# Nanobody mutations against a DUF4242 domain-containing protein

The target was a DUF4242 domain-containing protein from Natrialbaceae.

Target sequence: MSEPELEDFLILRDLDEPLSGETFEAAAEGSVDAVQDLKDEGVGIRWVKSDVRTQQDGAVVGTVCHFQAEDEDTLYKHADRAGLPVTRIDRHGKTLANE

Starting nanobody, numbered sequentially along the chain: QVQLQESGGGLVAAGGSLRLSCAASGNTKSIRYMGWYRQAPGKERELVASIGSFANRYYADSVKGRFTISRDNAKNTVYLAMASLKPEDTAVYYCAARDPTPDPEDYRSASAWNYWGQGTQVTVSS

Predicted structure:
């Protein structure tokens, strides 16, 4: 059986209040678990990377996450299981970088 | 498993305030959301407020601006501060918690919640 085709998404997550790095990292372990649980259920999902957004003092205010998934509904399922907010989901286009 | 213990209910005059507490014990590491439901006599339970692992909060329209949910991660305890109470807030208030098991499409539905406390009565007199 072939693997499901995954699309690339960018997920903006804004926290309702800043969290310390320690608190944020502890809560983010739930994202790892949620990804594995969905994979165990046969759902196509892969966490590619997340960029953490911080205030000057290091407190976390949100993330921009790159996921590969079957569809947007999969990303909402992941977020609910992980306890993560979703502010916006966009398709991941190409990366522009200074070489 | 997870056990939930509510406290802080009681009788209060209209316009008054109460603070409910819910302490979670047991295998709490998998809990992603905690929240409060209420049920008035003859009515279905309704989600009043919830808070996720990242402090993401939800409030029912009927309590926005009057109720505040908060969480103390060190104590595995969730609080519901209720202000400007009205007689229509009279109900049994239930603490509830969710882990990441498969759940229905409507995550606010009572059936999406795995663990429940025994309930605490809040009575608001006019």

All structures and binding outcomes here were computed, and none was measured experimentally.

## Arg32 to Ser

Changing Arg32 to Ser in the binder's CDR1 loop lowered computed binding. The mutation removed a positive charge, but neither this candidate nor the starting design had a reliable placement on the target, so no contact could be blamed.

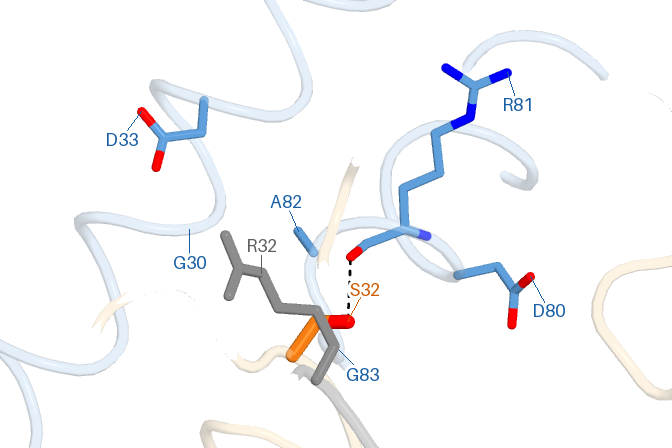
Binder Arg32 to Ser near target Gly30, Asp33 and Ala82, with the old side chain gray, the new one orange and target residues blue. Only one of the repeated predictions is pictured each time, with dashes for its possible hydrogen bonds; the text follows the consensus of the predictions, so the two can differ.

## Tyr33 to Leu and Pro100 to Arg

Computed binding went down with Tyr33 to Leu in CDR1 and Pro100 to Arg in CDR3. The binder gave up an aromatic ring and a backbone-stiffening proline, but its position remained too uncertain to interpret either loss.

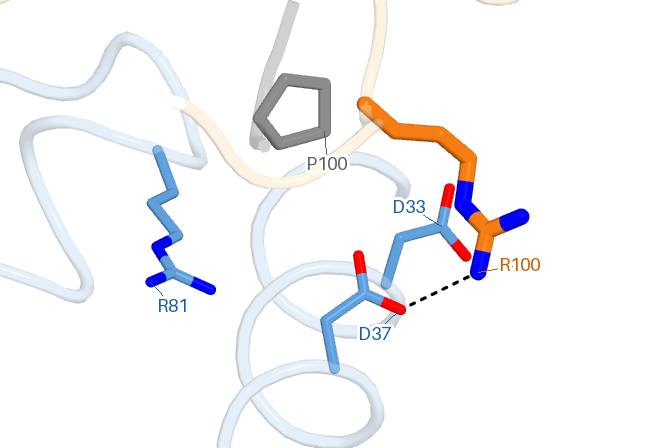
Pro100 to Arg, with target Asp33, Asp37 and Arg81.

## Arg32 to Ser and Arg98 to Asp

Pairing Arg32 to Ser with Arg98 to Asp in CDR3 reduced computed binding. A more negative binder might suit this acidic target poorly, though there was no dependable pose to support that inference.

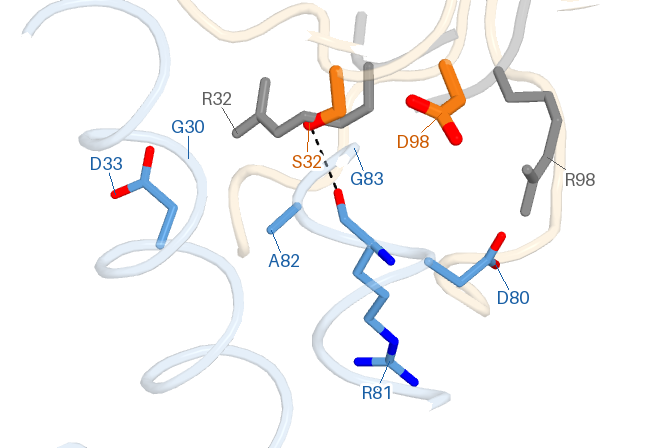
Arg32 to Ser and Arg98 to Asp, with target Asp33, Asp80 and Arg81.

## Phe54 to Gln and Arg98 to Lys

With Phe54 to Gln in CDR2 and Arg98 to Lys, computed binding fell. One mutation made a hydrophobic position polar, while the other preserved a charge. The docking stayed unresolved and offered no explanation.

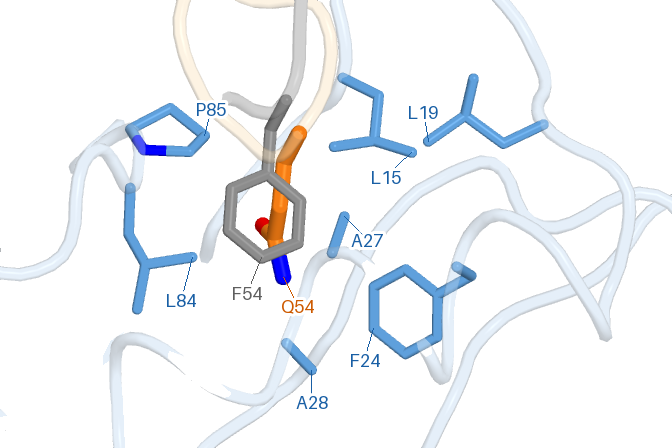
Phe54 to Gln, with target Leu15, Phe24, Ala27 and Pro85.

## Arg57 to Phe

Arg57 to Phe in CDR2 left computed binding about level. Trading a charge for an aromatic ring did not settle the binder's placement, and the starting design remained the parent sequence.

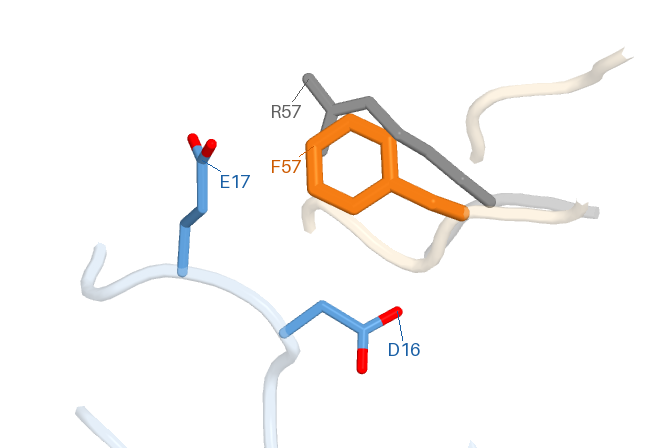
Arg57 to Phe, with target Asp16 and Glu17.

## Lys29 to Arg and Phe54 to Leu

Lys29 to Arg in CDR1, together with Phe54 to Leu, raised computed binding and became the parent sequence. The binder now had a well-defined pose. Its Arg29 formed a salt bridge with target Asp33, and Leu54 nestled among target Leu15, Leu19, Phe24, Ala27, Leu84 and Pro85.

Arginine offers a carboxylate more hydrogen-bond donors than lysine, and leucine may fit this hydrophobic patch more easily than a rigid ring. Either mutation, or both, could have supplied the gain.

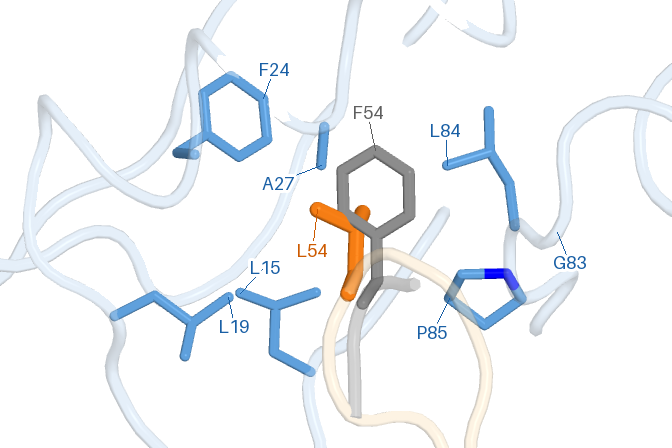
Phe54 to Leu, with target Leu15, Leu19, Phe24, Ala27, Leu84 and Pro85.

## Pro102 to Arg and Asp103 to Pro

Computed binding held roughly steady after Pro102 to Arg and Asp103 to Pro in CDR3, so the parent sequence was kept. Pro102 had grazed target Arg81, whereas Arg102 found no lasting partner. Pro103 lay against Arg81 but lacked the aspartate's salt bridges to target Lys77 and Arg81. A new hydrogen bond from binder Tyr33 to the target's Asp80 backbone may have helped offset that loss.

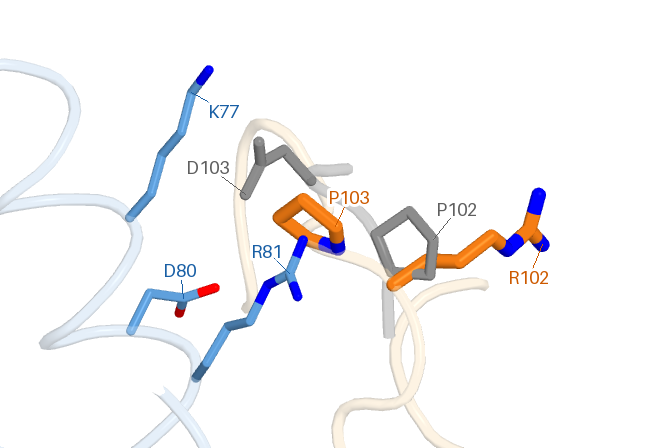
Pro102 to Arg and Asp103 to Pro, with target Lys77, Asp80 and Arg81.

## Tyr33 to Ile

Tyr33 to Ile sent computed binding down. The tyrosine had rested on target Gly83, and with isoleucine the binder lost its defined pose. Glycine leaves the backbone exposed, which probably suits a flat ring better than a branched side chain.

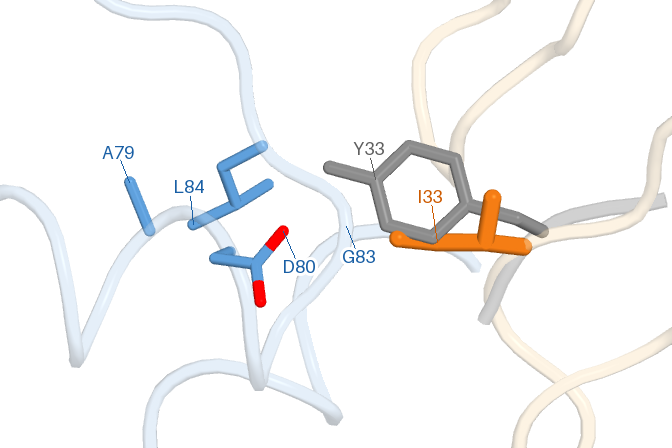
Tyr33 to Ile, with target Asp80, Gly83 and Leu84.

## Arg57 to Lys and Tyr107 to His

Computed binding went up with Arg57 to Lys and, in CDR3, Tyr107 to His, and both were carried forward. Lys57 kept the salt bridge to target Glu17 but dropped a backbone hydrogen bond to target Asp16. His107 only brushed target Asp80, where the tyrosine had packed. Binder Ser53 gained contact with target Ala27, while Leu54 lost target Leu19. These mixed changes did not clearly explain the rise.

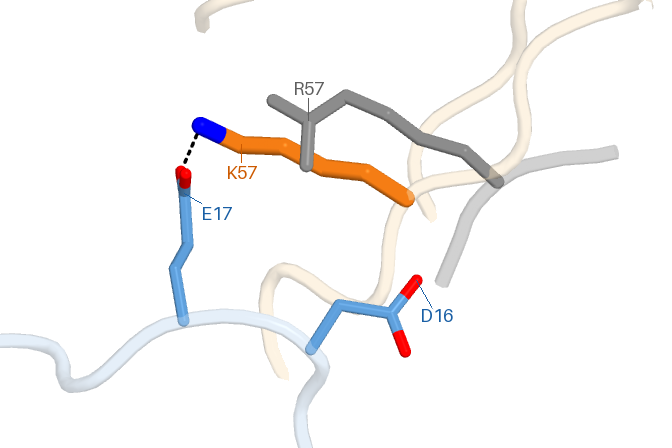
Arg57 to Lys, with target Asp16 and Glu17.

## Gly52 to Ser

Gly52 to Ser in CDR2 produced a large drop in computed binding. The glycine had lightly touched target Gly83, and the candidate could no longer be placed reliably. Even a small side chain may have crowded this close approach or disturbed the loop's shape.

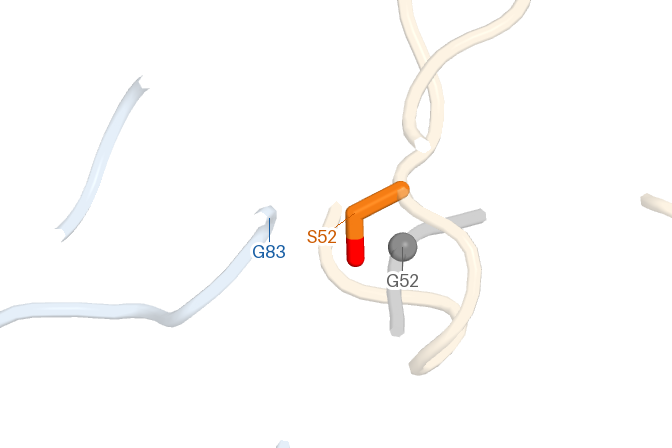
Gly52 to Ser, with target Gly83.

## Ser30 to Arg

Ser30 to Arg in CDR1 increased computed binding and joined the parent sequence. Serine had made no consistent contact, whereas arginine formed salt bridges with target Asp33 and Asp37. These acids lie about one helical turn apart, so a single long, positive side chain could reach both, which likely explained the gain.

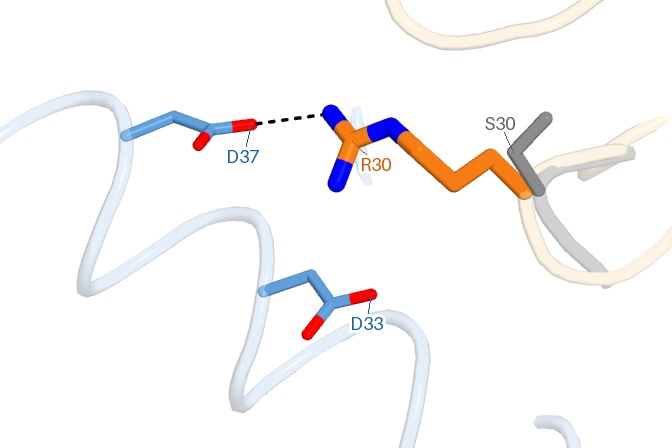
Ser30 to Arg, with target Asp33 and Asp37.

## Ser53 to Ala

Computed binding declined when Ser53 in CDR2 became Ala. Alanine retained the packing and backbone hydrogen bond with target Gly83, but lost hydrogen bonds to the backbones of target Ala82 and Ala27. Binder Leu54 gained contact with target Leu19 and Leu84, and Lys57 with Asp16, while Ala55 left Leu19. The serine hydroxyl, apparently the link to Ala82, seemed to matter more than these gains.

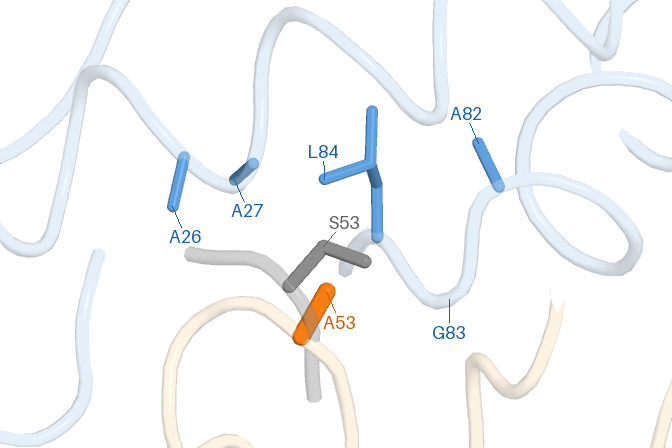
Ser53 to Ala, with target Ala27, Ala82 and Gly83.

## Leu54 to Ala and Asp103 to Tyr

The candidate with Leu54 to Ala and Asp103 to Tyr had lower computed binding. Leucine had packed against target Leu15, Phe24, Ala27 and Pro85, a patch that alanine only skimmed. Tyr103 removed a like-charge encounter with target Asp80 but also the salt bridge to Arg81, and binder Ser53 lost its bond to target Ala82. Since Pro103 had been tolerated in another pairing, the underfilled patch was the likelier cause, though this was not isolated.

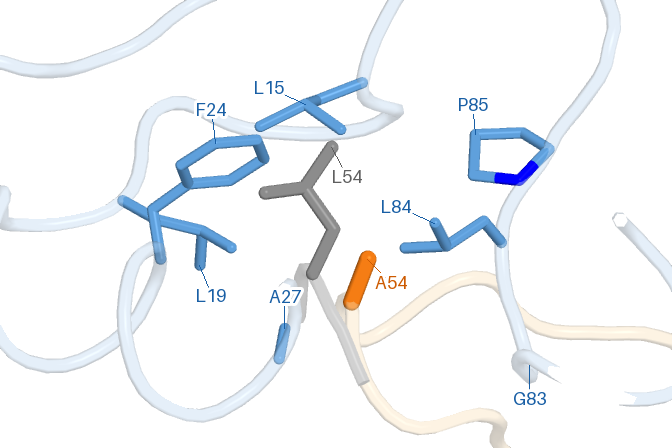
Leu54 to Ala, with target Leu15, Phe24, Ala27 and Pro85.

## Tyr33 to Phe and Ser53 to Ala

Combining Tyr33 to Phe with Ser53 to Ala weakened computed binding. Phe33 stayed on target Gly83 and also met Asp80, while Ala53 again lacked the hydrogen bonds to target Ala27 and Ala82. Ala53 alone had already been unfavorable, so the phenylalanine's share was unclear.

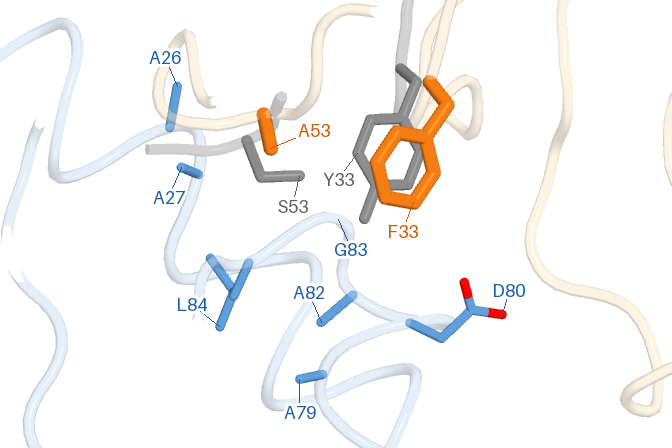
Tyr33 to Phe and Ser53 to Ala, with target Ala27, Asp80, Ala82 and Gly83.

## Arg29 to Ser and Tyr33 to Phe

Arg29 to Ser with Tyr33 to Phe drove computed binding sharply down. Arg29 had formed salt bridges with target Glu29 and Asp33, and the short, neutral serine held neither. Phe33 still covered target Gly83 and added Asp80. The lost charge pairs were a plausible main cause, although Ser29 was not tried alone.

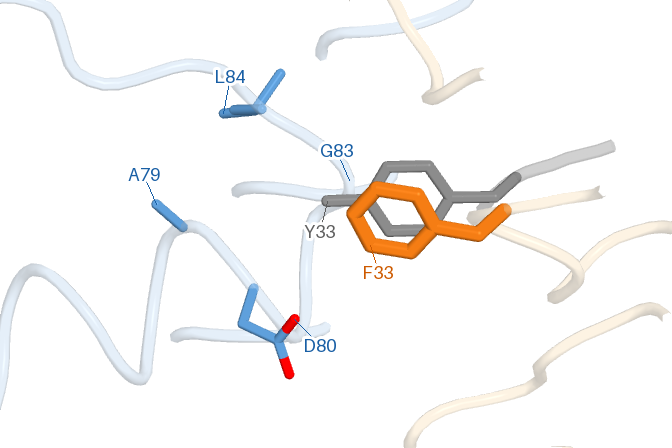
Tyr33 to Phe, with target Asp80, Gly83 and Leu84.

## Met34 to Val and Asp99 to Leu

Computed binding rose with Met34 to Val in CDR1 and Asp99 to Leu in CDR3, giving a new parent sequence. Neither position contacted the target consistently before or after, so contacts did not explain the result. Altered loop support or the removal of a negative charge may have helped indirectly.

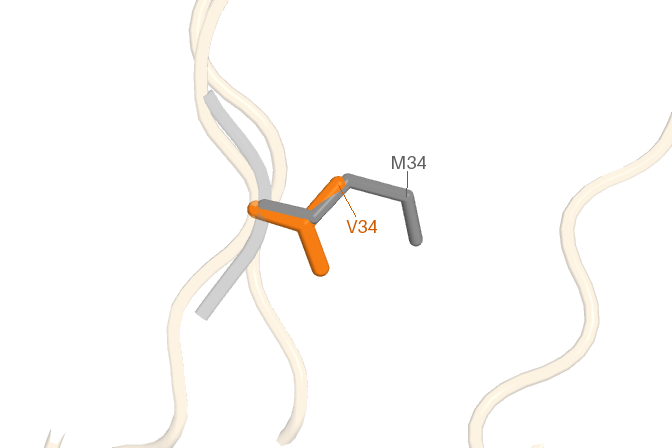
Met34 to Val, with no target residue close enough to be drawn.

## Tyr33 to Phe and Ser53 to Ala, with Val34 and Leu99

On the updated parent sequence, Tyr33 to Phe plus Ser53 to Ala decreased computed binding. Both positions kept their contacts with target Gly83, but Ala53 lost the hydrogen bond to Ala82. Binder Arg30 also parted from target Asp33, Arg32 from Gly30, and Thr101 from Arg81, suggesting that the disturbance spread across the interface.

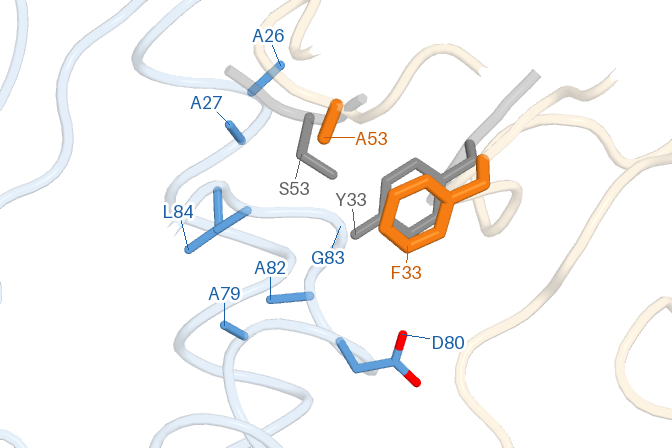
Tyr33 to Phe and Ser53 to Ala, with target Asp80, Ala82 and Gly83.

## Tyr33 to Phe

On its own, Tyr33 to Phe brought computed binding down. The ring still lay on target Gly83, but target Arg81 lost its salt bridge to binder Asp103 and its packing with Thr101, contacting Arg32 instead. The tyrosine hydroxyl may therefore have helped position the neighboring loops, since a ring alone did not suffice.

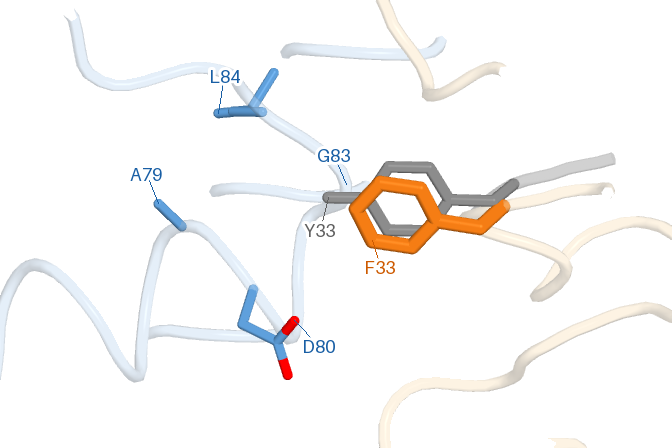
Tyr33 to Phe, with target Ala79, Asp80 and Gly83.

## Arg30 to Gly and Ser53 to Leu

Computed binding fell steeply with Arg30 to Gly and Ser53 to Leu. Glycine gave up the salt bridges to target Asp33 and Asp37. Leu53 added packing against target Ala26 and Ala27 but, like alanine, lacked the hydrogen bond to Ala82. Binder Lys57 also lost target Glu17, and Thr101 lost Arg81. Both mutations probably contributed, in unknown proportions.

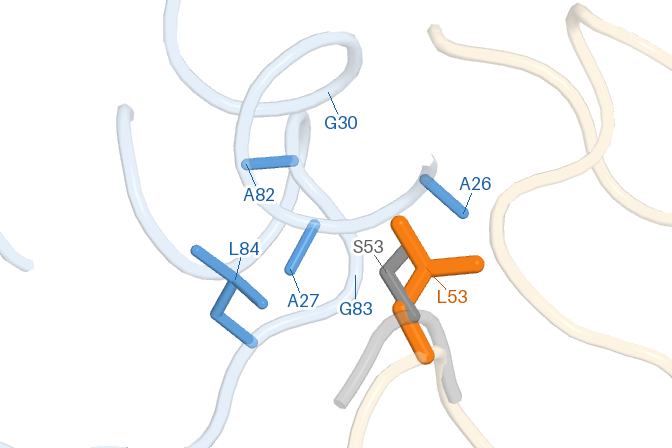
Ser53 to Leu, with target Ala26, Ala27, Ala82 and Gly83.

## The best design and what the target wants

The best design carried Lys29 to Arg, Ser30 to Arg, Met34 to Val, Phe54 to Leu, Arg57 to Lys, Asp99 to Leu and Tyr107 to His. Its computed binding was far above that of the start, and its interface was predicted with confidence.

Final sequence: QVQLQESGGGLVAAGGSLRLSCAASGNTRRIRYVGWYRQAPGKERELVASIGSLANKYYADSVKGRFTISRDNAKNTVYLAMASLKPEDTAVYYCAARLPTPDPEDHRSASAWNYWGQGTQVTVSS

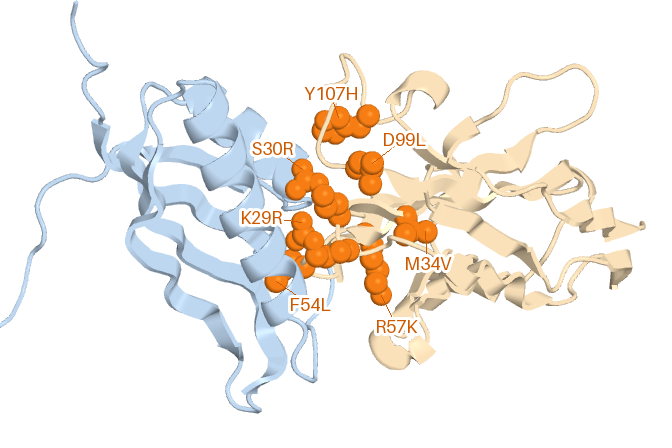
The whole final complex, with the target pale blue, the binder pale orange and side chains that differ from the start as orange spheres.

The predictions favored long, positive side chains in CDR1, where binder Arg29, Arg30 and Arg32 faced the acidic stretch of target Glu29, Asp33 and Asp37. In CDR2 they favored leucine at 54, filling the patch of target Leu15, Phe24, Ala27 and Pro85, with binder Ala55 against Leu19.

Around target Ala82 and Gly83, the preference was for a close fit to the backbone: glycine at binder position 52, serine at 53 and tyrosine at 33, joined by a hydrogen bond from Asn56. Further salt bridges linked binder Lys57 to target Glu17, Arg98 to Asp80, and Asp103 to Arg81, though the evidence that these were needed was weaker.

The predictions argued against adding a side chain at binder position 52 or removing the hydroxyl at 33 or 53. They also disfavored candidates that shrank Leu54, stripped the CDR1 arginines or traded hydrogen bonds and charge pairs for extra hydrophobic contact.